Substitutions in a minibinder against a Bacillota nucleotidyltransferase

The target is a nucleotidyltransferase from Bacillota: MDLHDSKETLLQQVKAAEKALAAFEKLATLKYPNDVERDAAIQRFKFSFEASWKAAKQYLYNIEGVDAGSPKSVIRSCREVHLLEGEEAVLALEMVNDRNLTVHTYDEELAIKIHKNLARYNCLLHQWVERMNDKVMKQSLKGKAPGVSTTSRALII

The starting minibinder is: PLVTLADLRAFGRRFDRFLFRNYPGYWGEPDDAAPPDDAAEFEAADDADLVGLTPAERQAKFIEFINTNIELFERFLEQDRAQ

Predicted structure:
Amino acid sequence: MDLHDSKETLLQQVKAAEKALAAFEKLATLKYPNDVERDAAIQRFKFSFEASWKAAKQYLYNIEGVDAGSPKSVIRSCREVHLLEGEEAVLALEMVNDRNLTVHTYDEELAIKIHKNLARYNCLLHQWVERMNDKVMKQSLKGKAPGVSTTSRALII
Amino acid sequence: PLVTLADLRAFGRRFDRFLFRNYPGYWGEPDDAAPPDDAAEFEAADDADLVGLTPAERQAKFIEFINTNIELFERFLEQDRAQ
């Protein structure tokens, strides 16, 4: 895979994560979800988590030169490069445990327990993806030749 | 045709099978939770379009899962409210 494909891959993954998180937010913030809304929120959590950590894995490779292979190793590496703060990394590691438990959410008590954390996980994932996007934007601007500036307004999020 | 709750749950299980087949280290890492009790279901599932994918095809399929999930759940919720 050449470097151009890798950068396009990162941008695609960030965009996929942003889309998943927008959909997740609508359900994660419900105060009194019914069973269907709870199942939907947990499914959107799964998608948002997968999109986010895969974007972070690609970010670590492209931007930081780090090759991390698992969700927890990605999170630990993000702490070391200051993409996540210490408390955020602790919450992110707890989030991985809950993501892994989602395959058992046919157990209603477990599903209710996981759902109670989803608003916090949604907030964390939004912050994580936003920081990746900001870093990619800075990397993109740093690599641009002077005088190509009219597209600079298009790079504002 | 109407989208049922069973359809949504089957879609979620299909997403988990996609992950299991295409990201094998995900479930087997020493620090991660054990695979689900129905691991044989994940291994034996007959989903031809989920196997043999290149990295680019896996990313495209993953994006497809995200988009389909959003569409299916919005359709289901609209149908449920109309009933």
């Amino acid at each position: 895979m050449d470097l151009h494909d890798s950068k396009e891959t990162l941008l695609q993954q960030v965009k996929a994560a942003e889309k998943a998180l927008a959909a997740f937010e609508k359900l994660a913030t419900l105060k009194y979800p019914n069973d269907v809304e709870r199942d939907a929120a947990i499914q959107r959590f799964k998608f948002s988590f997968e999109a986010s950590w895969k974007a972070a894995k690609q970010y670590l490779y492209n931007i930081e030169g780090v090759d991390a292979g698992s969700p927890k190793s990605v999170i630990r590496s993000c702490r070391e490069v200051h993409l996540l703060e210490g408390e955020e990394a602790v919450l992110a590691l707890e989030m991985v445990n809950d993501r892994n438990l989602t395959v058992h959410t046919y157990d209603e008590e477990l599903a209710i327990k996981i759902h109670k954390n989803l608003a916090r996980y949604n907030c964390l994932l939004h912050q994580w993806v936003e920081r990746m996007n900001d870093k990619v934007m800075k990397q993109s601007l740093k690599g641009k030749a002077p005088g190509v500036s009219t597209t600079s307004r298009a790079l504002i999020i | 045709p109407l989208v049922t709750l069973a359809d949504l749950r089957a879609f979620g299980r299909r997403f988990d099978r996609f992950l299991f087949r295409n990201y094998p280290g995900y479930w087997g890492e020493p620090d991660d939770a054990a695979p689900p009790d129905d691991a044989a279901e994940f291994e034996a599932a007959d989903d031809a379009d989920l196997v043999g994918l290149t990295p680019a095809e896996r990313q495209a399929k993953f994006i497809e899962f995200i988009n389909t999930n959003i569409e299916l759940f919005e359709r289901f919720l609209e149908q449920d409210r109309a009933q």

All structures and outcomes here are predictions from a model, and none has been checked by experiment.

1. The first mutant has glycine in place of Ala33 and histidine in place of Asn69. It is a far poorer predicted binder, so the starting design remains the running best. Originally, Ala33 in a binder loop rests on target Asn100, and Asn69 in helix 4 lies against target Phe47. The mutant cannot be placed reliably on the target. Glycine may loosen the loop, but the two effects cannot be separated.

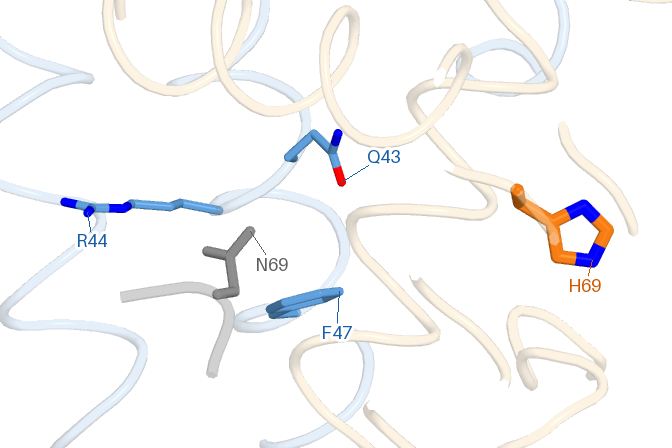
Histidine (orange) in place of Asn69 (gray), overlaid on the earlier pose, with target Gln43, Arg44 and Phe47 in blue. Here and below, any dashes link polar atoms that lie close in one sampled model; only those that persist from model to model count as bonds in the text.

2. With histidine in place of Phe11 and proline in place of Ile70, predicted affinity is much lower, and both are dropped. Phe11 in helix 1 meets target Phe47, while Ile70 in helix 4 covers target Lys19 and Ala23. No dependable complex emerges for the mutant. Histidine is more polar than phenylalanine and proline disrupts helices, so either could be responsible.

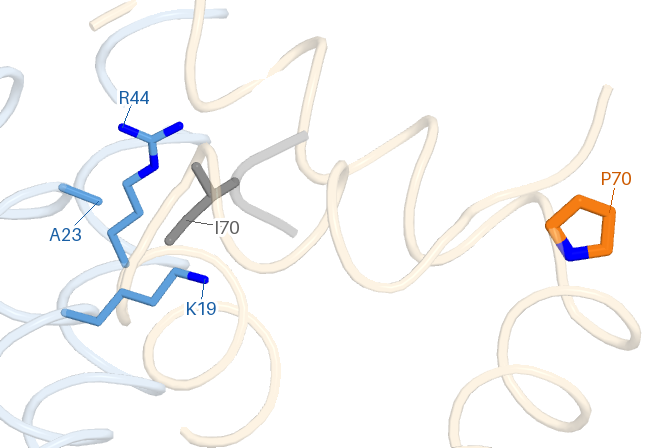
Proline in place of Ile70, overlaid on the earlier pose beside target Lys19, Ala23 and Arg44.

3. Glutamate in place of Asn67 leaves predicted affinity about the same and is not kept. This helix 4 position trades a hydrogen bond to target Lys19 for packing and a salt bridge with it. An exposed ion pair competes with water, which may explain why the charge adds so little.

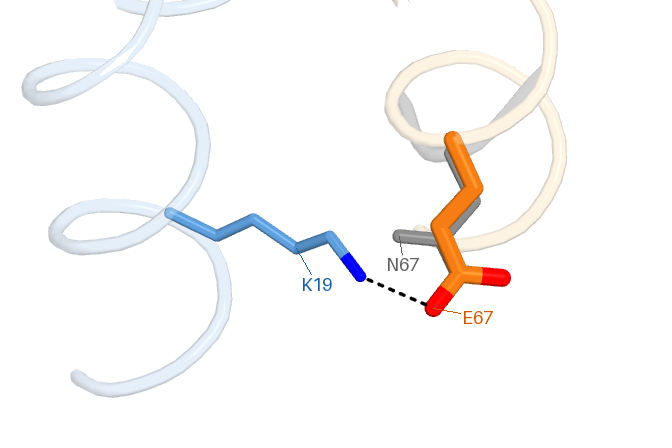
Glutamate in place of Asn67, with target Lys19.

4. Tyrosine in place of Trp27, with asparagine in place of Gln59, is computed to be neutral, and the running best stands. In helix 2, the old ring grazes target Arg99 and Asn100, the new one Glu50 and Arg99. In helix 4, Asn59 keeps the hydrogen bond to target Gln12 and adds Gln13. Lost packing elsewhere, on target Asn100 and Val103, may offset this.

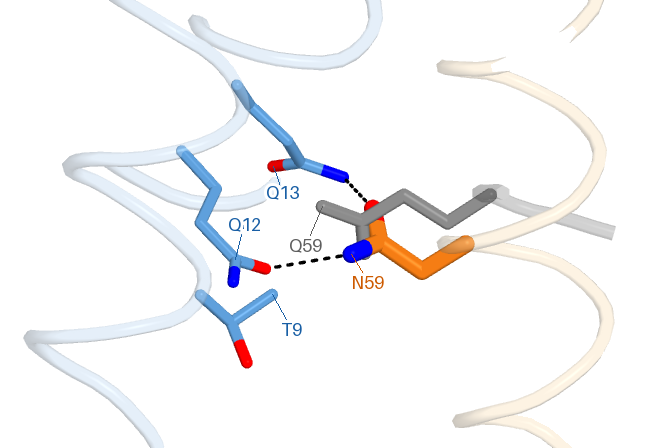
Asparagine in place of Gln59, with target Thr9, Gln12 and Gln13.

5. Methionine in place of Leu5 brings a large predicted loss and is discarded. Leu5 in helix 1 only brushes target Val36, and the mutant has no trustworthy binding arrangement. So light a contact does not explain so large an effect.

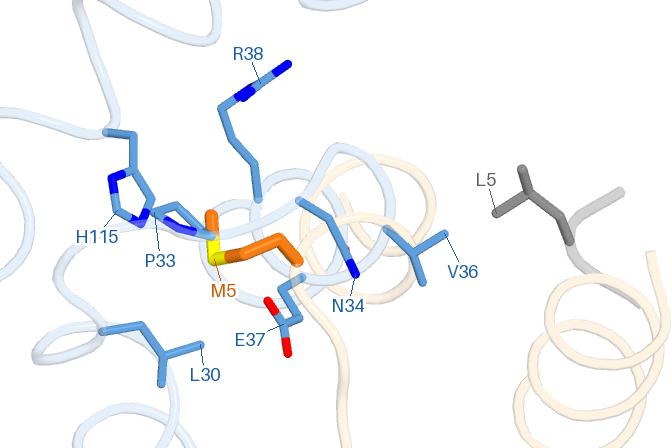
Methionine in place of Leu5, overlaid on the earlier pose, with target residues including Asn34, Val36 and Glu37.

6. Glutamine in place of Ile70 is far inferior by the score, so isoleucine stays. Its branched side chain lies on target Lys19 and Ala23, whereas the mutant's position on the target is uncertain. Glutamine is comfortable in helices, so the likely problem is a polar amide facing an alanine methyl group and the hydrocarbon stem of a lysine.

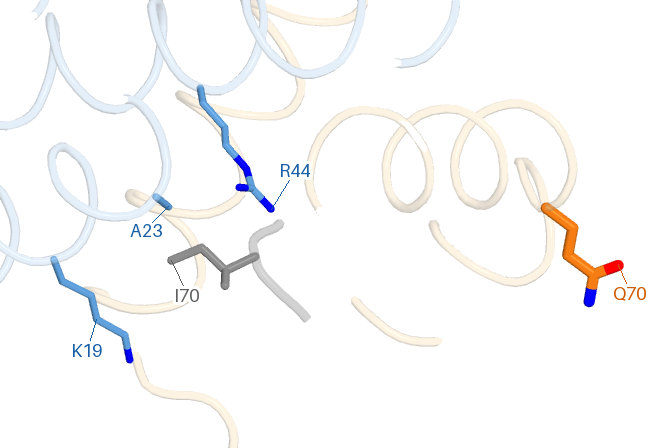
Glutamine in place of Ile70, overlaid on the earlier pose beside target Lys19, Ala23 and Arg44.

7. Serine in place of Phe73 gives a far better predicted binder, which becomes the running best. The phenyl ring in helix 4 sits against target Ala40 and Arg44. Serine still touches Arg44 and also hydrogen bonds to it. Elsewhere, binder Leu8 and Phe65 settle onto target Gln43 and Phe47 respectively, and binder Arg9 bonds to the backbone of target Thr105, although binder Pro36 leaves target Val103. A small hydroxyl side chain plausibly suits the arginine while letting the helices seat more closely.

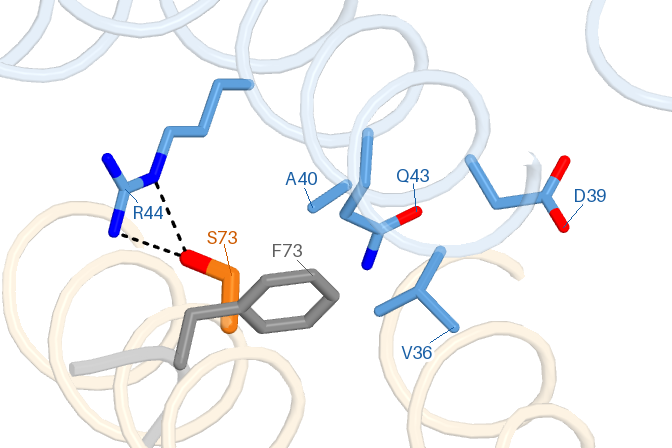
Serine in place of Phe73, with target Ala40, Gln43 and Arg44 among the residues drawn.

8. Tryptophan in place of Asp32 is about level by the score and is not carried forward. The loop aspartate skims target Ser70, Lys72 and Asn100, while the indole rests on target Pro71. Packing is lost elsewhere, at target Gln43, Arg44 and Glu50, so the extra bulk seems to redistribute contact without a net benefit.

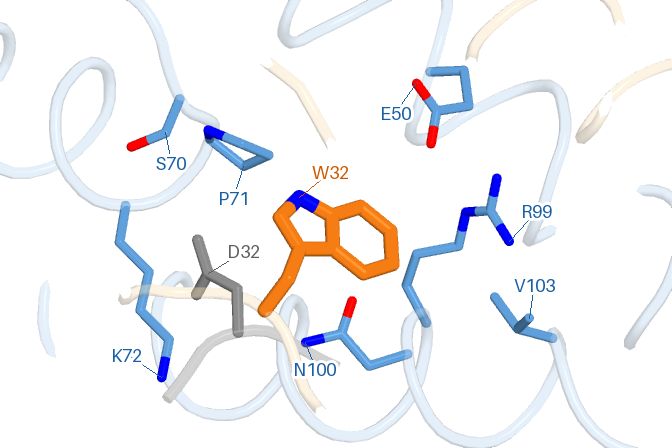
Tryptophan in place of Asp32, with target Ser70, Pro71, Lys72 and Asn100.

9. Tyrosine in place of both Phe11 and Phe15 makes little difference to predicted affinity, and the phenylalanines stay. Both helix 1 rings remain on target Phe47, and Tyr15 adds a hydrogen bond to target Glu50. Losses elsewhere, including the backbone bond from binder Leu8 to target Gln43, may cancel that addition.

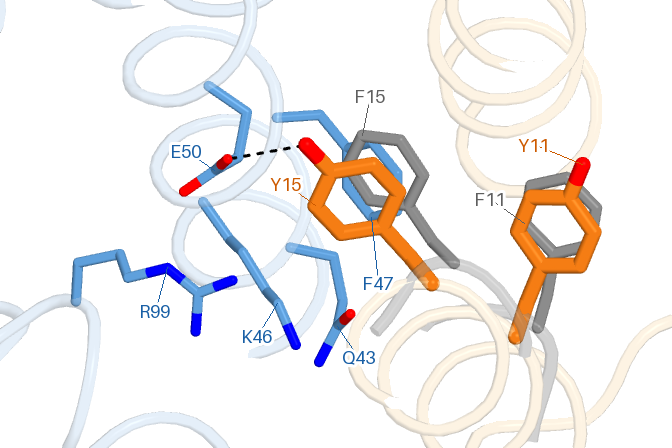
Tyrosine in place of Phe11 and Phe15, with target Lys46, Phe47 and Glu50.

10. Valine in place of Asp38 and leucine in place of Phe76 yield a predicted gain, and both enter the running best. Asp38 in helix 3 has no lasting target contact, while valine just reaches target Val103. In helix 4, leucine keeps the phenylalanine's contact with target Val36 but gives up Ala40, which binder Leu8 now meets. Binder Arg13 also gains a hydrogen bond to the backbone of target Val103. A smaller residue at 76 may help the helices fit, but neither substitution is tested alone.

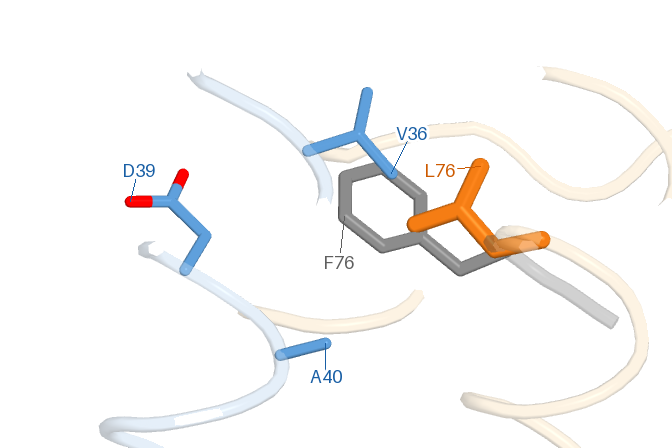
Leucine in place of Phe76, with target Val36, Asp39 and Ala40.

11. Glutamine in place of Tyr26, with histidine in place of Asn69, makes a comparable predicted binder and is set aside. Tyr26 in helix 2 hydrogen bonds to target Glu50 and Arg99 and lies against Trp53 and Pro71. Glutamine bonds to target Glu50 and Lys54 and still touches Trp53, suggesting that the ring is dispensable. His69 stays on target Phe47 and exchanges a hydrogen bond to Gln43 for contact with Arg44.

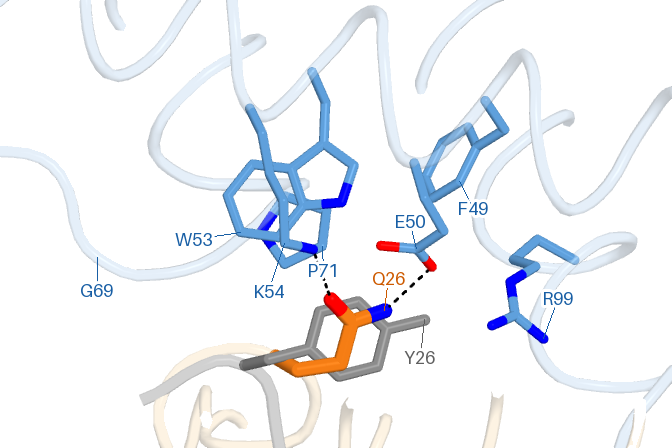
Glutamine in place of Tyr26, with target Glu50, Trp53, Lys54, Pro71 and Arg99.

12. With serine in place of Tyr26 and leucine in place of Ala34, predicted affinity is higher, and this mutant becomes the running best. Serine gives up the tyrosine's contacts and makes a backbone hydrogen bond to target Arg99. In the loop, Leu34 reaches target Val103, where alanine had no steady partner. Binder Trp27 now lies on target Arg99 and Val103, and binder Asp32 on target Asn100, though binder Asp16 loses its salt bridge to Arg99. Better nonpolar cover of Val103 is a plausible cause, with the credit belonging to the pair.

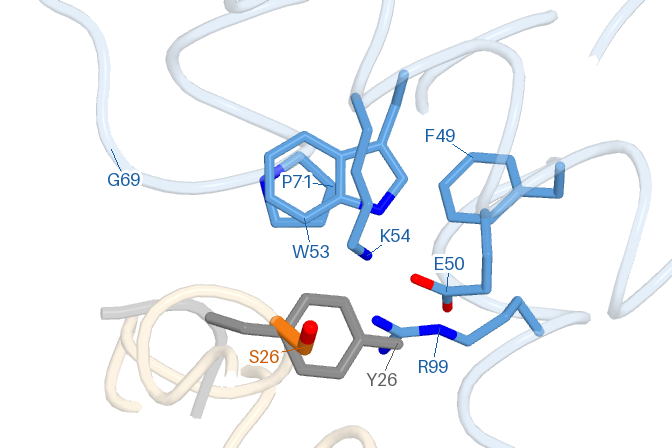
Serine in place of Tyr26, with target Glu50, Trp53, Pro71 and Arg99.

13. Glutamate in place of Arg9 and histidine in place of Asn69 are together computed to be neutral, and neither is kept. Arg9 in helix 1 forms a salt bridge with target Asp39 and leans on Tyr106, whereas glutamate puts a like charge near Asp39. His69 again touches target Arg44 and Phe47 without bonding to Gln43. The contacts suggest a penalty that does not appear, perhaps because water screens the charges.

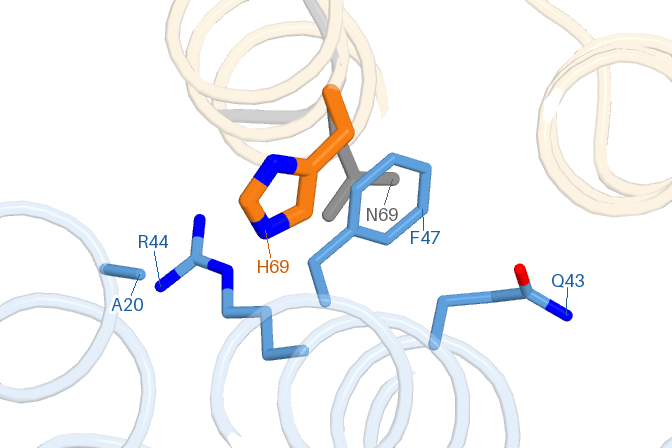
Histidine in place of Asn69, with target Ala20, Gln43, Arg44 and Phe47.

14. Valine in place of Arg9 produces no clear predicted gain or loss, so arginine remains. Valine preserves the contact with target Tyr106 but cannot pair with Asp39. This single substitution suggests more directly that the salt bridge contributes little.

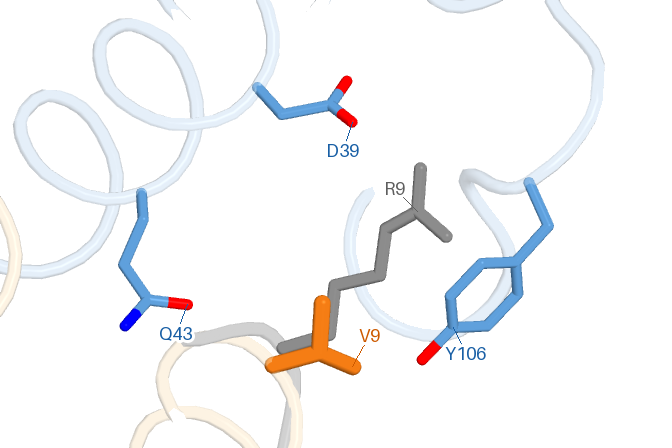
Valine in place of Arg9, with target Asp39, Gln43 and Tyr106.

15. Phenylalanine in place of Tyr23 roughly ties with the running best by the score and does not replace it. Either ring at this loop position lies along target Lys54, so the hydroxyl appears unnecessary.

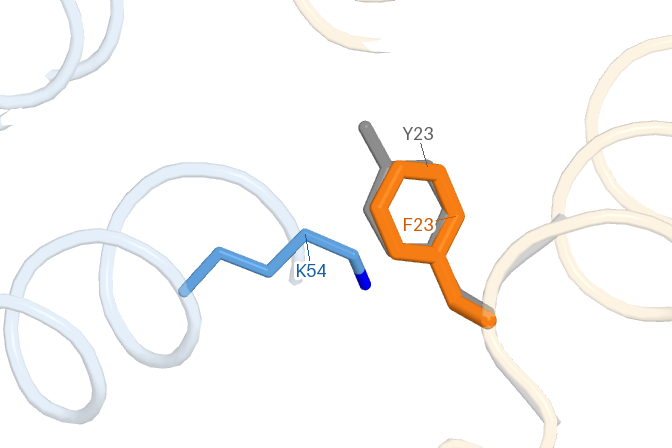
Phenylalanine in place of Tyr23, with target Lys54.

16. Glutamate in place of Arg9, now with phenylalanine in place of Trp27, leaves predicted affinity essentially unchanged, and neither is adopted. Glu9 loses the contacts with target Asp39 and Tyr106 and only grazes Gln43. Phe27 covers target Arg99 and Val103 as tryptophan does, so a smaller aromatic ring seems sufficient.

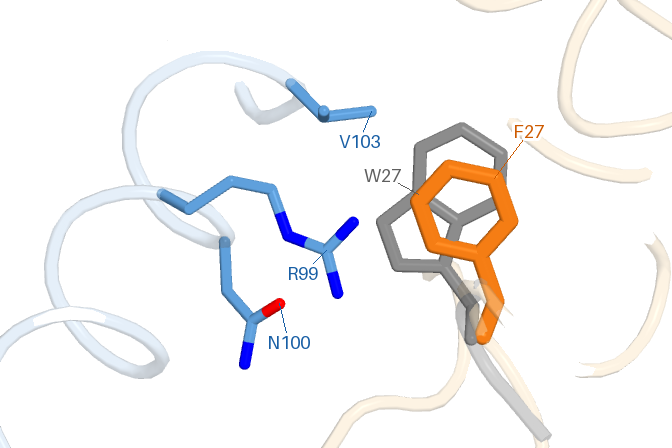
Phenylalanine in place of Trp27, with target Arg99, Asn100 and Val103.

17. Glutamate in place of Asp80 gives a similar predicted binder and is not retained. Near the end of helix 4, the longer acid still touches target Val36 but loses the hydrogen bond to Asn34. That bond is probably of minor importance.

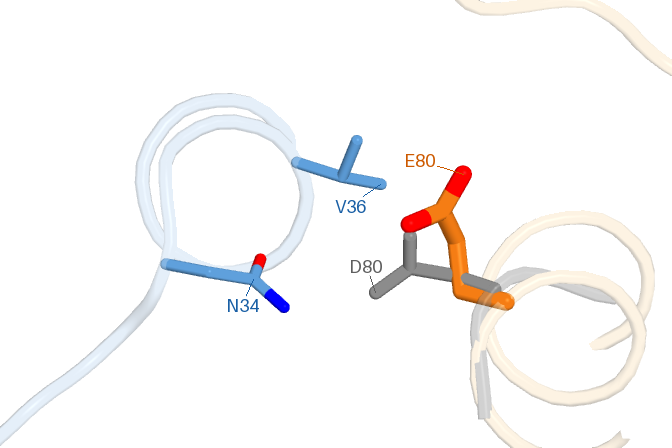
Glutamate in place of Asp80, with target Asn34 and Val36.

18. Alanine in place of Gly12 is computed to be neither favorable nor unfavorable, and glycine stays. In helix 1, a backbone hydrogen bond to target Lys46 gives way to packing against Gln43, while binder Phe15 picks up contact with Lys46. There appears to be room for a methyl group, but little reward for it.

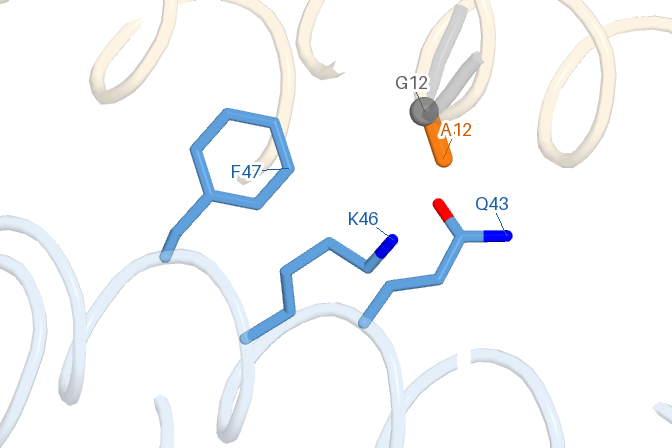
Alanine in place of Gly12, with target Gln43, Lys46 and Phe47.

19. With isoleucine in place of Leu5 and glutamate in place of Asp31, predicted affinity holds about steady, and the running best is unchanged. Isoleucine keeps the leucine's contact with target Asp39 and adds Val36. In the loop, Asp31 hardly reaches target Asn100, while the longer glutamate forms a salt bridge with Lys72. These added contacts may be too exposed to matter.

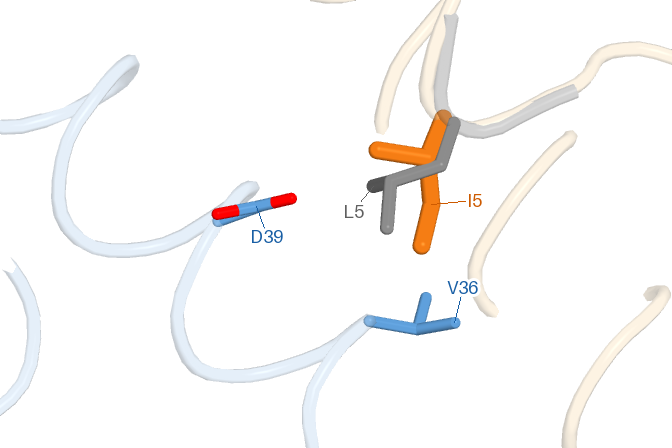
Isoleucine in place of Leu5, with target Val36 and Asp39.

The best design overall is mutant 12, a far better predicted binder than the start, with a confidently modelled interface. It carries serine in place of Tyr26 and of Phe73, leucine in place of Ala34 and of Phe76, and valine in place of Asp38.

Its sequence is: PLVTLADLRAFGRRFDRFLFRNYPGSWGEPDDALPPDVAAEFEAADDADLVGLTPAERQAKFIEFINTNIELSERLLEQDRAQ

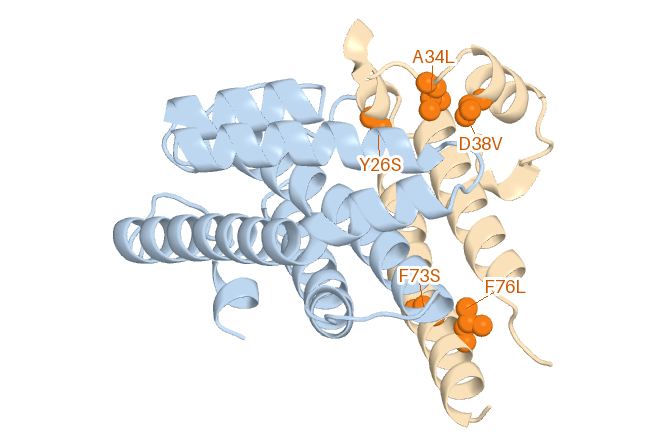
The whole final complex, with the target pale blue, the binder pale orange and the side chains that differ from the start as orange spheres.

Against this target, the predictions favor a largely nonpolar face on binder helices 1 and 4. Aromatic rings at 11 and 15 meet target Phe47, and Phe62 lies over target Glu50, Ala51 and Lys54. Isoleucines at 66 and 70 cover target Lys19, Ala20 and Ala23, and leucines at 8, 76 and 77 cover the patch around target Val36 and Ala40. The clearest single preference is for a small polar residue at 73, where serine hydrogen bonds to target Arg44. Paired substitutions also favor leucine at 76 with valine at 38, and serine at 26 with leucine at 34, which joins an aromatic residue at 27 on target Val103.

The predictions are largely indifferent to salt bridges from binder positions 9, 31 and 67, and to ring hydroxyls at 11, 15 and 23. They disfavor a bulky ring at 73, polar glutamine at 70 and, for unclear reasons, methionine at 5. Proline at 70, histidine at 11 and glycine at 33 are also best avoided, although each appears only alongside another substitution.